Designing a nanobody against a putative addiction module antidote protein

A phenylalanine sits on a helix of the target, a putative addiction module antidote protein from Pseudomonadota, in a site it shares with leucines, a tyrosine and several glutamates.

Target sequence: MKKEKFSRLDPAEFLETEEEMRLYLQITLEENGIKSFQRALGTVARARGMNELAEKTGLGRQNLYKALTEEANPKIETISKVVEALGMKLTVSA

Starting nanobody: QVQLQESGGGLVQAGGSLRLSCAASGSTSSIFEMGWYRQAPGKEREFVAGINRVGRTYYADSVKGRFTISRDNDTVYLQMNSLKPEDTAVYYCAALVVTLTGDDDFVKYWGQGTQVTVSS

In silico complex, binder last:
Amino acid sequence: MKKEKFSRLDPAEFLETEEEMRLYLQITLEENGIKSFQRALGTVARARGMNELAEKTGLGRQNLYKALTEEANPKIETISKVVEALGMKLTVSA
Amino acid sequence: QVQLQESGGGLVQAGGSLRLSCAASGSTSSIFEMGWYRQAPGKEREFVAGINRVGRTYYADSVKGRFTISRDNDTVYLQMNSLKPEDTAVYYCAALVVTLTGDDDFVKYWGQGTQVTVSS
């Protein structure tokens, strides 16, 4: 079975509702770990609207772009603010 | 990683119905959306219908009102009613899987396909 990139579809077409964004983030964190989750937050932020997210978090757009990459080391408080601005909560479960 | 197995294809007269099934196995927790594409001889593969894990459905204009996609856990069904000769094609199940390798947010896996033939 061959993998094939879905190159003609904009990721934003799959991430239109908050429920879809939450599912994407949840799968990413569970399957690919925290650094992948950081990048996925960036994907969701761009799909939702970076200006709106910057206003809600109180962070500059440039700071958000830099913070939401796999290579970044943002504070957990920064991640928490982004998650809450997206209408979600960080939780732990067994 | 993800394996897809289609079933339910066959020969049917125009106006008839068929129900396709696609069972996913392997790393199915990463699946964001499943759906169907089709390819007629000499044509490019085209989207038919899709359903994501939160229940939102999508249909190509050519099948709206005639085809219904549904999902039960890791199995997706395509109910095809009022079939036309133009629906004749190999139908492929596809799964859109969350990935974070390289620049891609998603990768697509394909089944082997199942033939649907609609006769006049």
């Amino acid at each position: 079975m061959k993998k094939e990139k879905f190159s003609r579809l904009d990721p934003a077409e799959f991430l239109e509702t908050e429920e879809e964004m939450r599912l994407y983030l949840q799968i990413t964190l569970e399957e690919n770990g925290i650094k992948s989750f950081q990048r996925a937050l960036g994907t969701v932020a761009r799909a939702r609207g970076m200006n709106e997210l910057a206003e809600k978090t109180g962070l500059g757009r440039q700071n958000l772009y830099k913070a939401l990459t796999e290579e970044a080391n943002p504070k957990i408080e920064t991640i928490s603010k982004v998650v809450e601005a997206l209408g979600m909560k960080l939780t732990v479960s067994a | 990683q993800v394996q897809l197995q289609e079933s339910g294809g066959g020969l049917v007269q125009a106006g008839g119905s068929l129900r396709l099934s696609c069972a996913a196995s392997g790393s199915t927790s990463s699946i964001f959306e499943m759906g169907w594409y089709r390819q007629a001889p000499g044509k490019e593969r085209e989207f038919v219908a899709g359903i994501n894990r939160v229940g939102r459905t999508y249909y190509a204009d050519s099948v709206k009102g005639r085809f219904t996609i549904s999902r039960d856990n890791d199995t997706v069904y395509l109910q095809m009613n009022s079939l036309k000769p133009e629906d004749t094609a190999v139908y492929y199940c596809a799964a859109l899987v969350v990935t974070l390798t390289g620049d891609d947010d998603f990768v697509k896996y394909w089944g082997q396909g199942t033939q649907v033939t609609v006769s006049s």

Nothing here is measured in a laboratory; structures and outcomes alike are computed predictions. Numbering runs sequentially along each chain, and replacements are always in the binder, whose binding loops are CDR1, CDR2 and CDR3.

1. F32E replaces a CDR1 ring nestled among target F14, L15, E20, L23 and Y24, and G102V a CDR3 glycine grazing target R39. Is this variant predicted to bind more strongly than the start, or more weakly? Far more weakly. It cannot be placed reliably, but a charge among greasy residues, beside target E20, is plausibly costly.

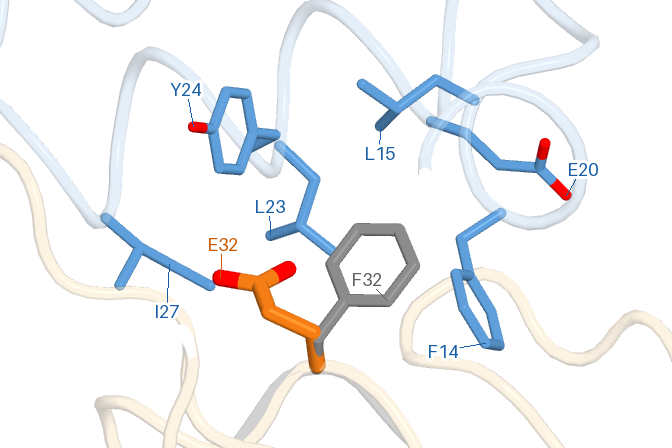
F32E is laid onto the earlier pose near target F14, E20 and Y24, with the old side chain gray, the new one orange and target residues blue. Here and below, any dashes link polar atoms that lie close in one sampled model; some don't hold up in repeat predictions, and the text doesn't count them.

2. In CDR2, N52 hydrogen-bonds to target E20, and V54 rests against target E19 and L23. Might N52F with V54L make a weaker binder? Yes, a weaker one is predicted. Its placement is uncertain, though phenylalanine cannot supply that side-chain hydrogen bond.

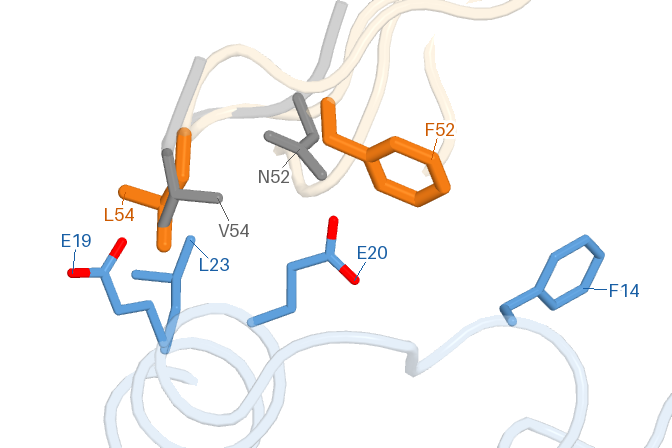
V54L and N52F are shown with target F14, E19, E20 and L23.

3. Binder R56 forms salt bridges with target E16 and E20, while V98 in CDR3 meets target Y24 and I27. Do R56Y, V98D and G102A render the binder less effective? Yes, far less, by prediction. No dependable pose emerges; lost charge pairing and an acid facing hydrophobic residues are both suspects.

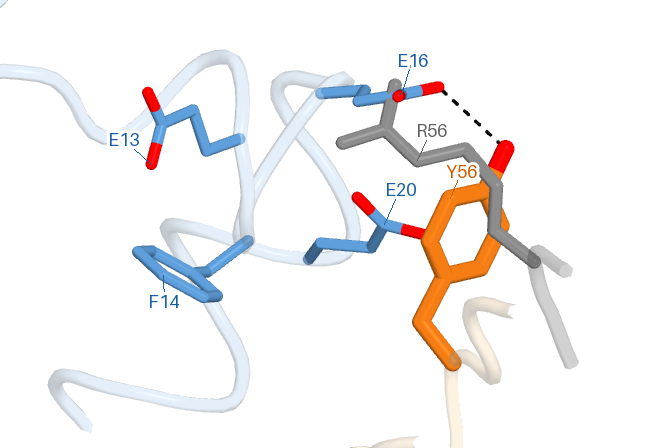
R56Y is shown with target E13, F14, E16 and E20.

4. V54N alters the valine beside target L23, and F106Y a CDR3 ring lying against target F14 and Y24. Which describes the prediction, stronger binding or weaker? Much weaker. The new contacts are unresolved, but both replacements add polarity where the target may prefer hydrocarbon.

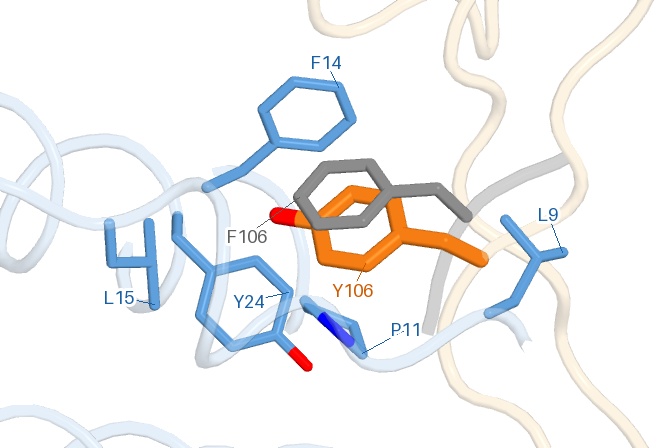
F106Y is shown with target L9, P11, F14 and Y24.

5. I31A trims a CDR1 residue that brushes target I27, and F32L replaces the ring between target F14 and Y24. Would you expect weaker binding? The prediction is far weaker, with no trustworthy pose. Leucine is greasy too, so ring shape may matter, although I31A could share the blame.

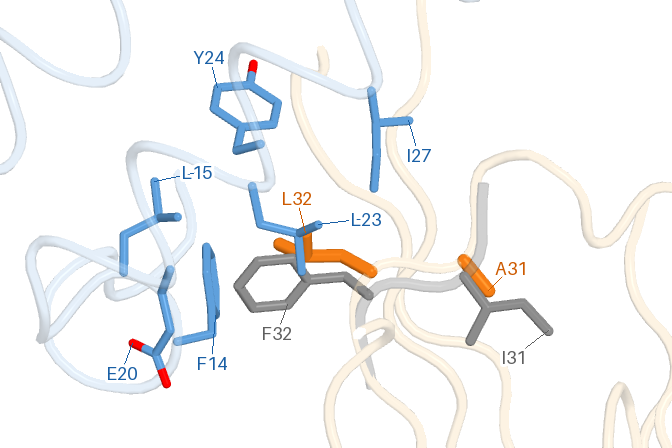
F32L and I31A are shown with target F14, L23, Y24 and I27.

6. In CDR3, L100 touches target T28, S36 and R39, and K108 bonds backbone to backbone with target E4. Do L100F and K108N make the binder less effective? No, more effective in the prediction, and this becomes the running best. F100 additionally reaches target Y24 and N32, while N108 keeps the backbone bond and meets target F6. Either gain could help.

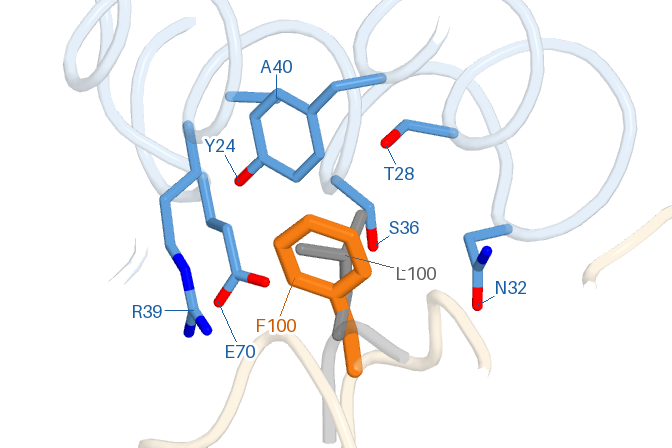
L100F is shown with target Y24, T28, N32, S36 and R39.

7. Y58K changes a CDR2 residue skimming target E20, and D104S a CDR3 acid paired with target K5. Is the variant stronger or weaker than the running best? Stronger, as modelled, and both replacements carry forward. K58 hydrogen-bonds to the backbone of target E13, and S104 makes a backbone hydrogen bond with target R39. A more positive binder may suit this glutamate-rich site.

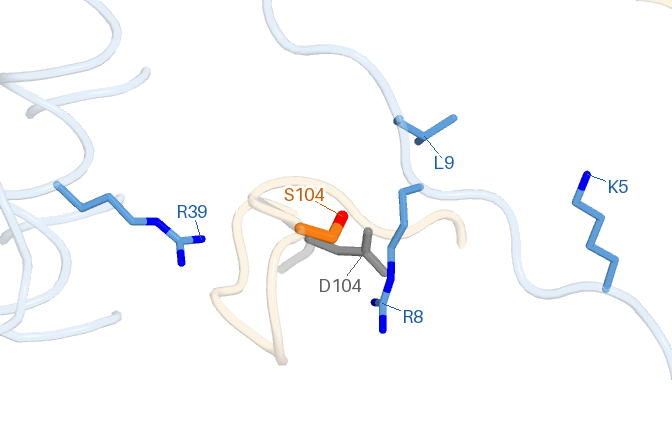
D104S is shown with target K5, R8, L9 and R39.

8. E33M replaces a CDR1 acid just grazing target F14, and S104D reverts the serine bonded to target R39. Might these weaken binding? Yes, greatly, the prediction says. M33 meets target L9 and F14, D104 loses the bond, and the pose shifts, drawing binder F32 off target L15 and E20. That rearrangement may outweigh the added contacts.

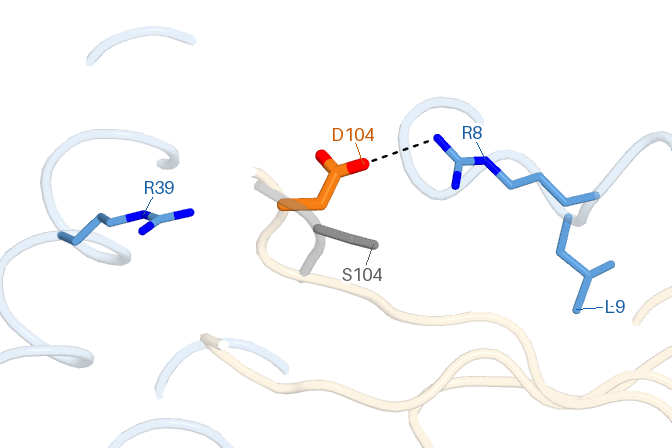
S104D is shown with target R8, L9 and R39.

9. Binder V98 lies against target Y24, I27 and T28, while D105 in CDR3 hydrogen-bonds to target Y24 and pairs with target R39. Do V98S and D105L leave the binder less effective? Yes, far less, as computed. Both new residues make only glancing contact, and binder F32 loses target F14. Reversing the polar and greasy pattern around target Y24 probably hurts.

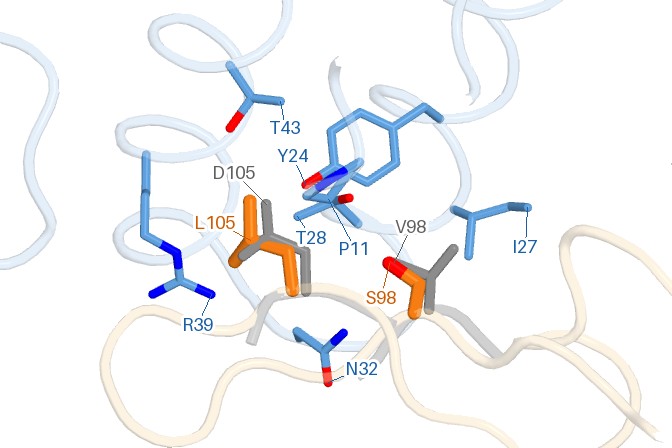
D105L and V98S are shown with target Y24, I27, T28 and R39.

10. T99A changes a CDR3 residue brushing target N32, F100N removes the ring spanning target Y24 to R39, and S104D again replaces the serine bonded to target R39. Stronger or weaker? Neither; predicted binding is about equal, and the running best stays. N100 and D104 hardly engage, but A99 gains a backbone bond with target N32, and binder R45 pairs with target E4, perhaps compensating.

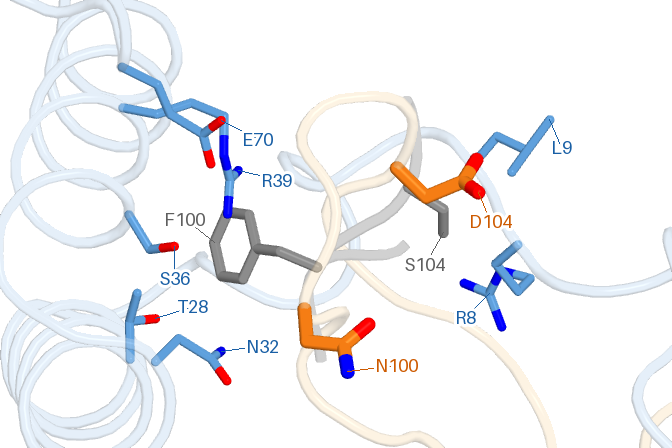
F100N and S104D are shown with target T28, N32, S36 and R39.

11. R53 in CDR2 leans on target L23; in CDR3, T99 skims target N32 and V107 has no steady partner. Would R53G, T99S and V107K make a weaker binder? Stronger, in fact, by prediction, and all are kept. The new residues touch little or nothing, so their contacts do not explain it, though binder K58 gains a salt bridge with target E16.

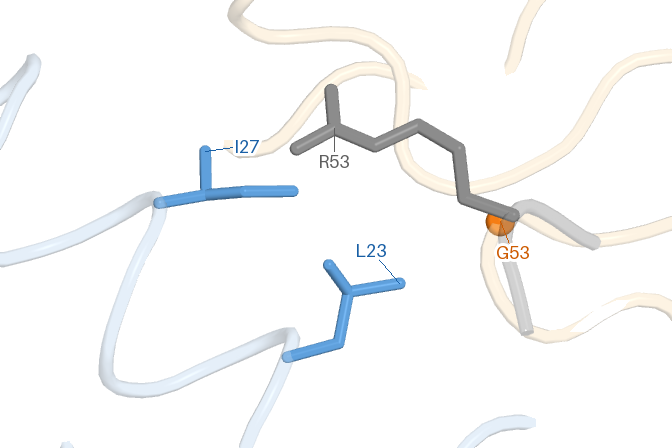
R53G is shown with target L23 and I27.

12. V98L enlarges the valine on target Y24, I27 and T28, D103E lengthens a CDR3 acid near target R39, and D105K reverses the charge paired with that arginine. Is the binder rendered less effective? Yes, far less in the model. L98 keeps its partners, but the pose shifts: E103 and K105 engage target R8, and binder F100 leaves target Y24, S36 and R39. Repulsion between lysine and arginine may contribute.

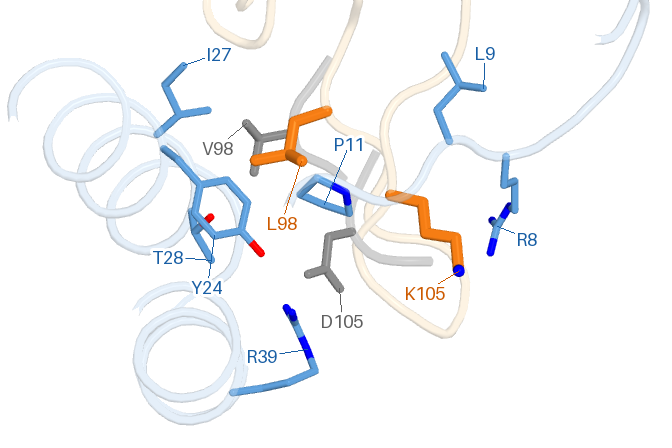
D105K and V98L are shown with target R8, Y24, I27 and R39.

13. R56K replaces the arginine bridging target E16 and E20, and V98L again enlarges the valine beside target Y24. Which fits, stronger or weaker? Far weaker, as predicted. K56 keeps the salt bridges, but L98 loses target T28, and binder F32 and F106 lose target E20 and F14, respectively. Shape seems to matter even when chemical class is preserved.

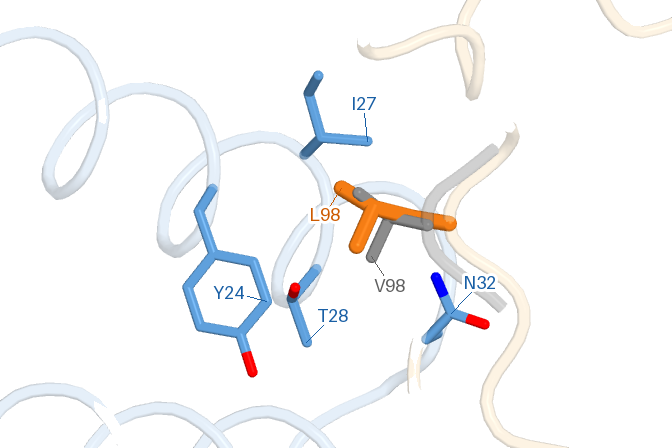
V98L is shown with target Y24, I27, T28 and N32.

14. Binder E33 grazes target F14, binder D103 grazes target R39, and binder D105 holds target Y24 and R39. Might E33R, D103R and D105S weaken binding? No, predicted binding strengthens, giving a new running best. R33 settles against target F14, R103 stays peripheral, and S105 keeps the hydrogen bond to target Y24 without the salt bridge. Closer packing or added positive charge could be responsible.

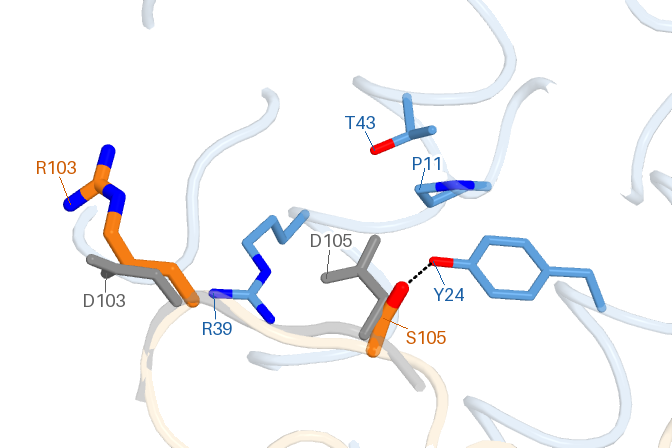
D105S and D103R are shown with target P11, Y24, R39 and T43.

15. G102M replaces a glycine with a backbone bond to target R39, R103V its lightly touching neighbor, and S105D the serine on target Y24. Do they make the binder less effective? Yes, much less, by computation. D105 regains the salt bridge, but M102 and V103 only brush target R39, and binder F106 loses target L9. The loop may need glycine's flexibility.

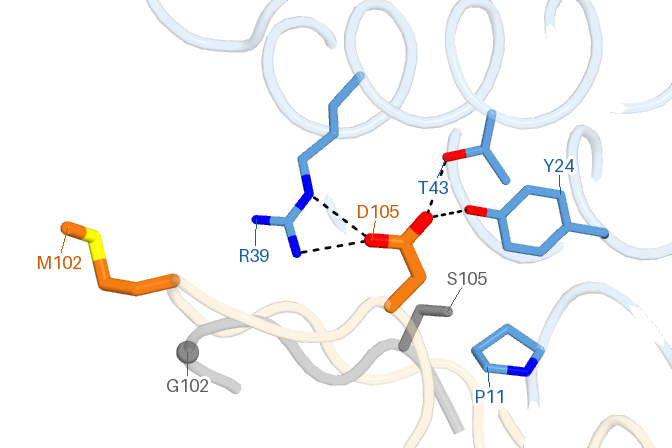
S105D and G102M are shown with target P11, Y24, R39 and T43.

16. K58F replaces the lysine paired with target E16, and F106Y the ring among target L9, P11, F14 and Y24. Is this variant stronger or weaker? Far weaker in the prediction, with no reliable placement. The lost charge, a hydroxyl in a greasy pocket, or both may be the cause.

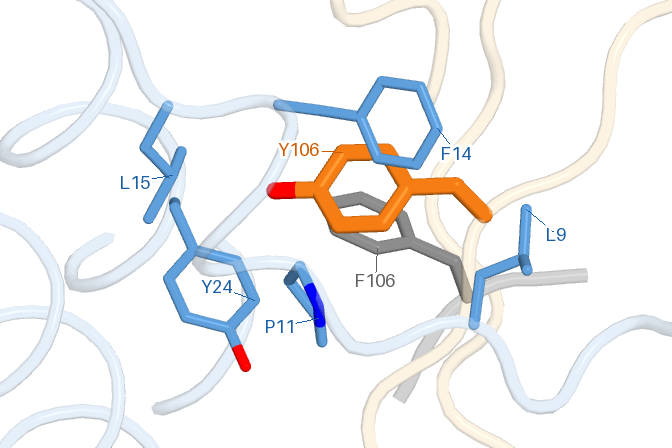
F106Y is shown with target L9, P11, F14 and Y24.

The best design overall is variant 14, predicted to bind far better than the start. It carries E33R, R53G, Y58K, T99S, L100F, D103R, D104S, D105S, V107K and K108N.

Final sequence: QVQLQESGGGLVQAGGSLRLSCAASGSTSSIFRMGWYRQAPGKEREFVAGINGVGRTKYADSVKGRFTISRDNDTVYLQMNSLKPEDTAVYYCAALVVSFTGRSSFKNYWGQGTQVTVSS

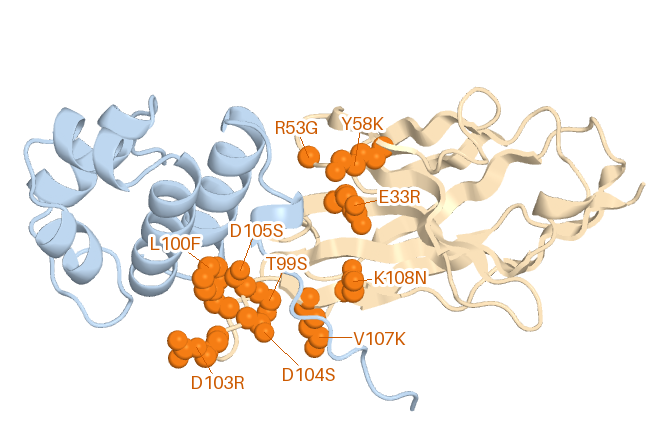
The final complex shows the target pale blue, the binder pale orange and side chains that differ from the start as orange spheres.

Because replacements always come in groups, preferences at single positions remain inferences. The predictions favor a hydrophobic core of binder F32, V98 and F106 around target F14 and Y24, with V54 against target L23. They favor binder N52, R56 and K58 facing the acidic edge at target E16 and E20, and an arginine at binder position 33. In CDR3 they favor glycine at 102 and small polar residues at 104 and 105, the latter bonding to target Y24; a ring at 100 fits but appears dispensable. They disfavor adding polarity to the core, reshaping its side chains, enlarging position 102, and placing leucine or lysine at 105.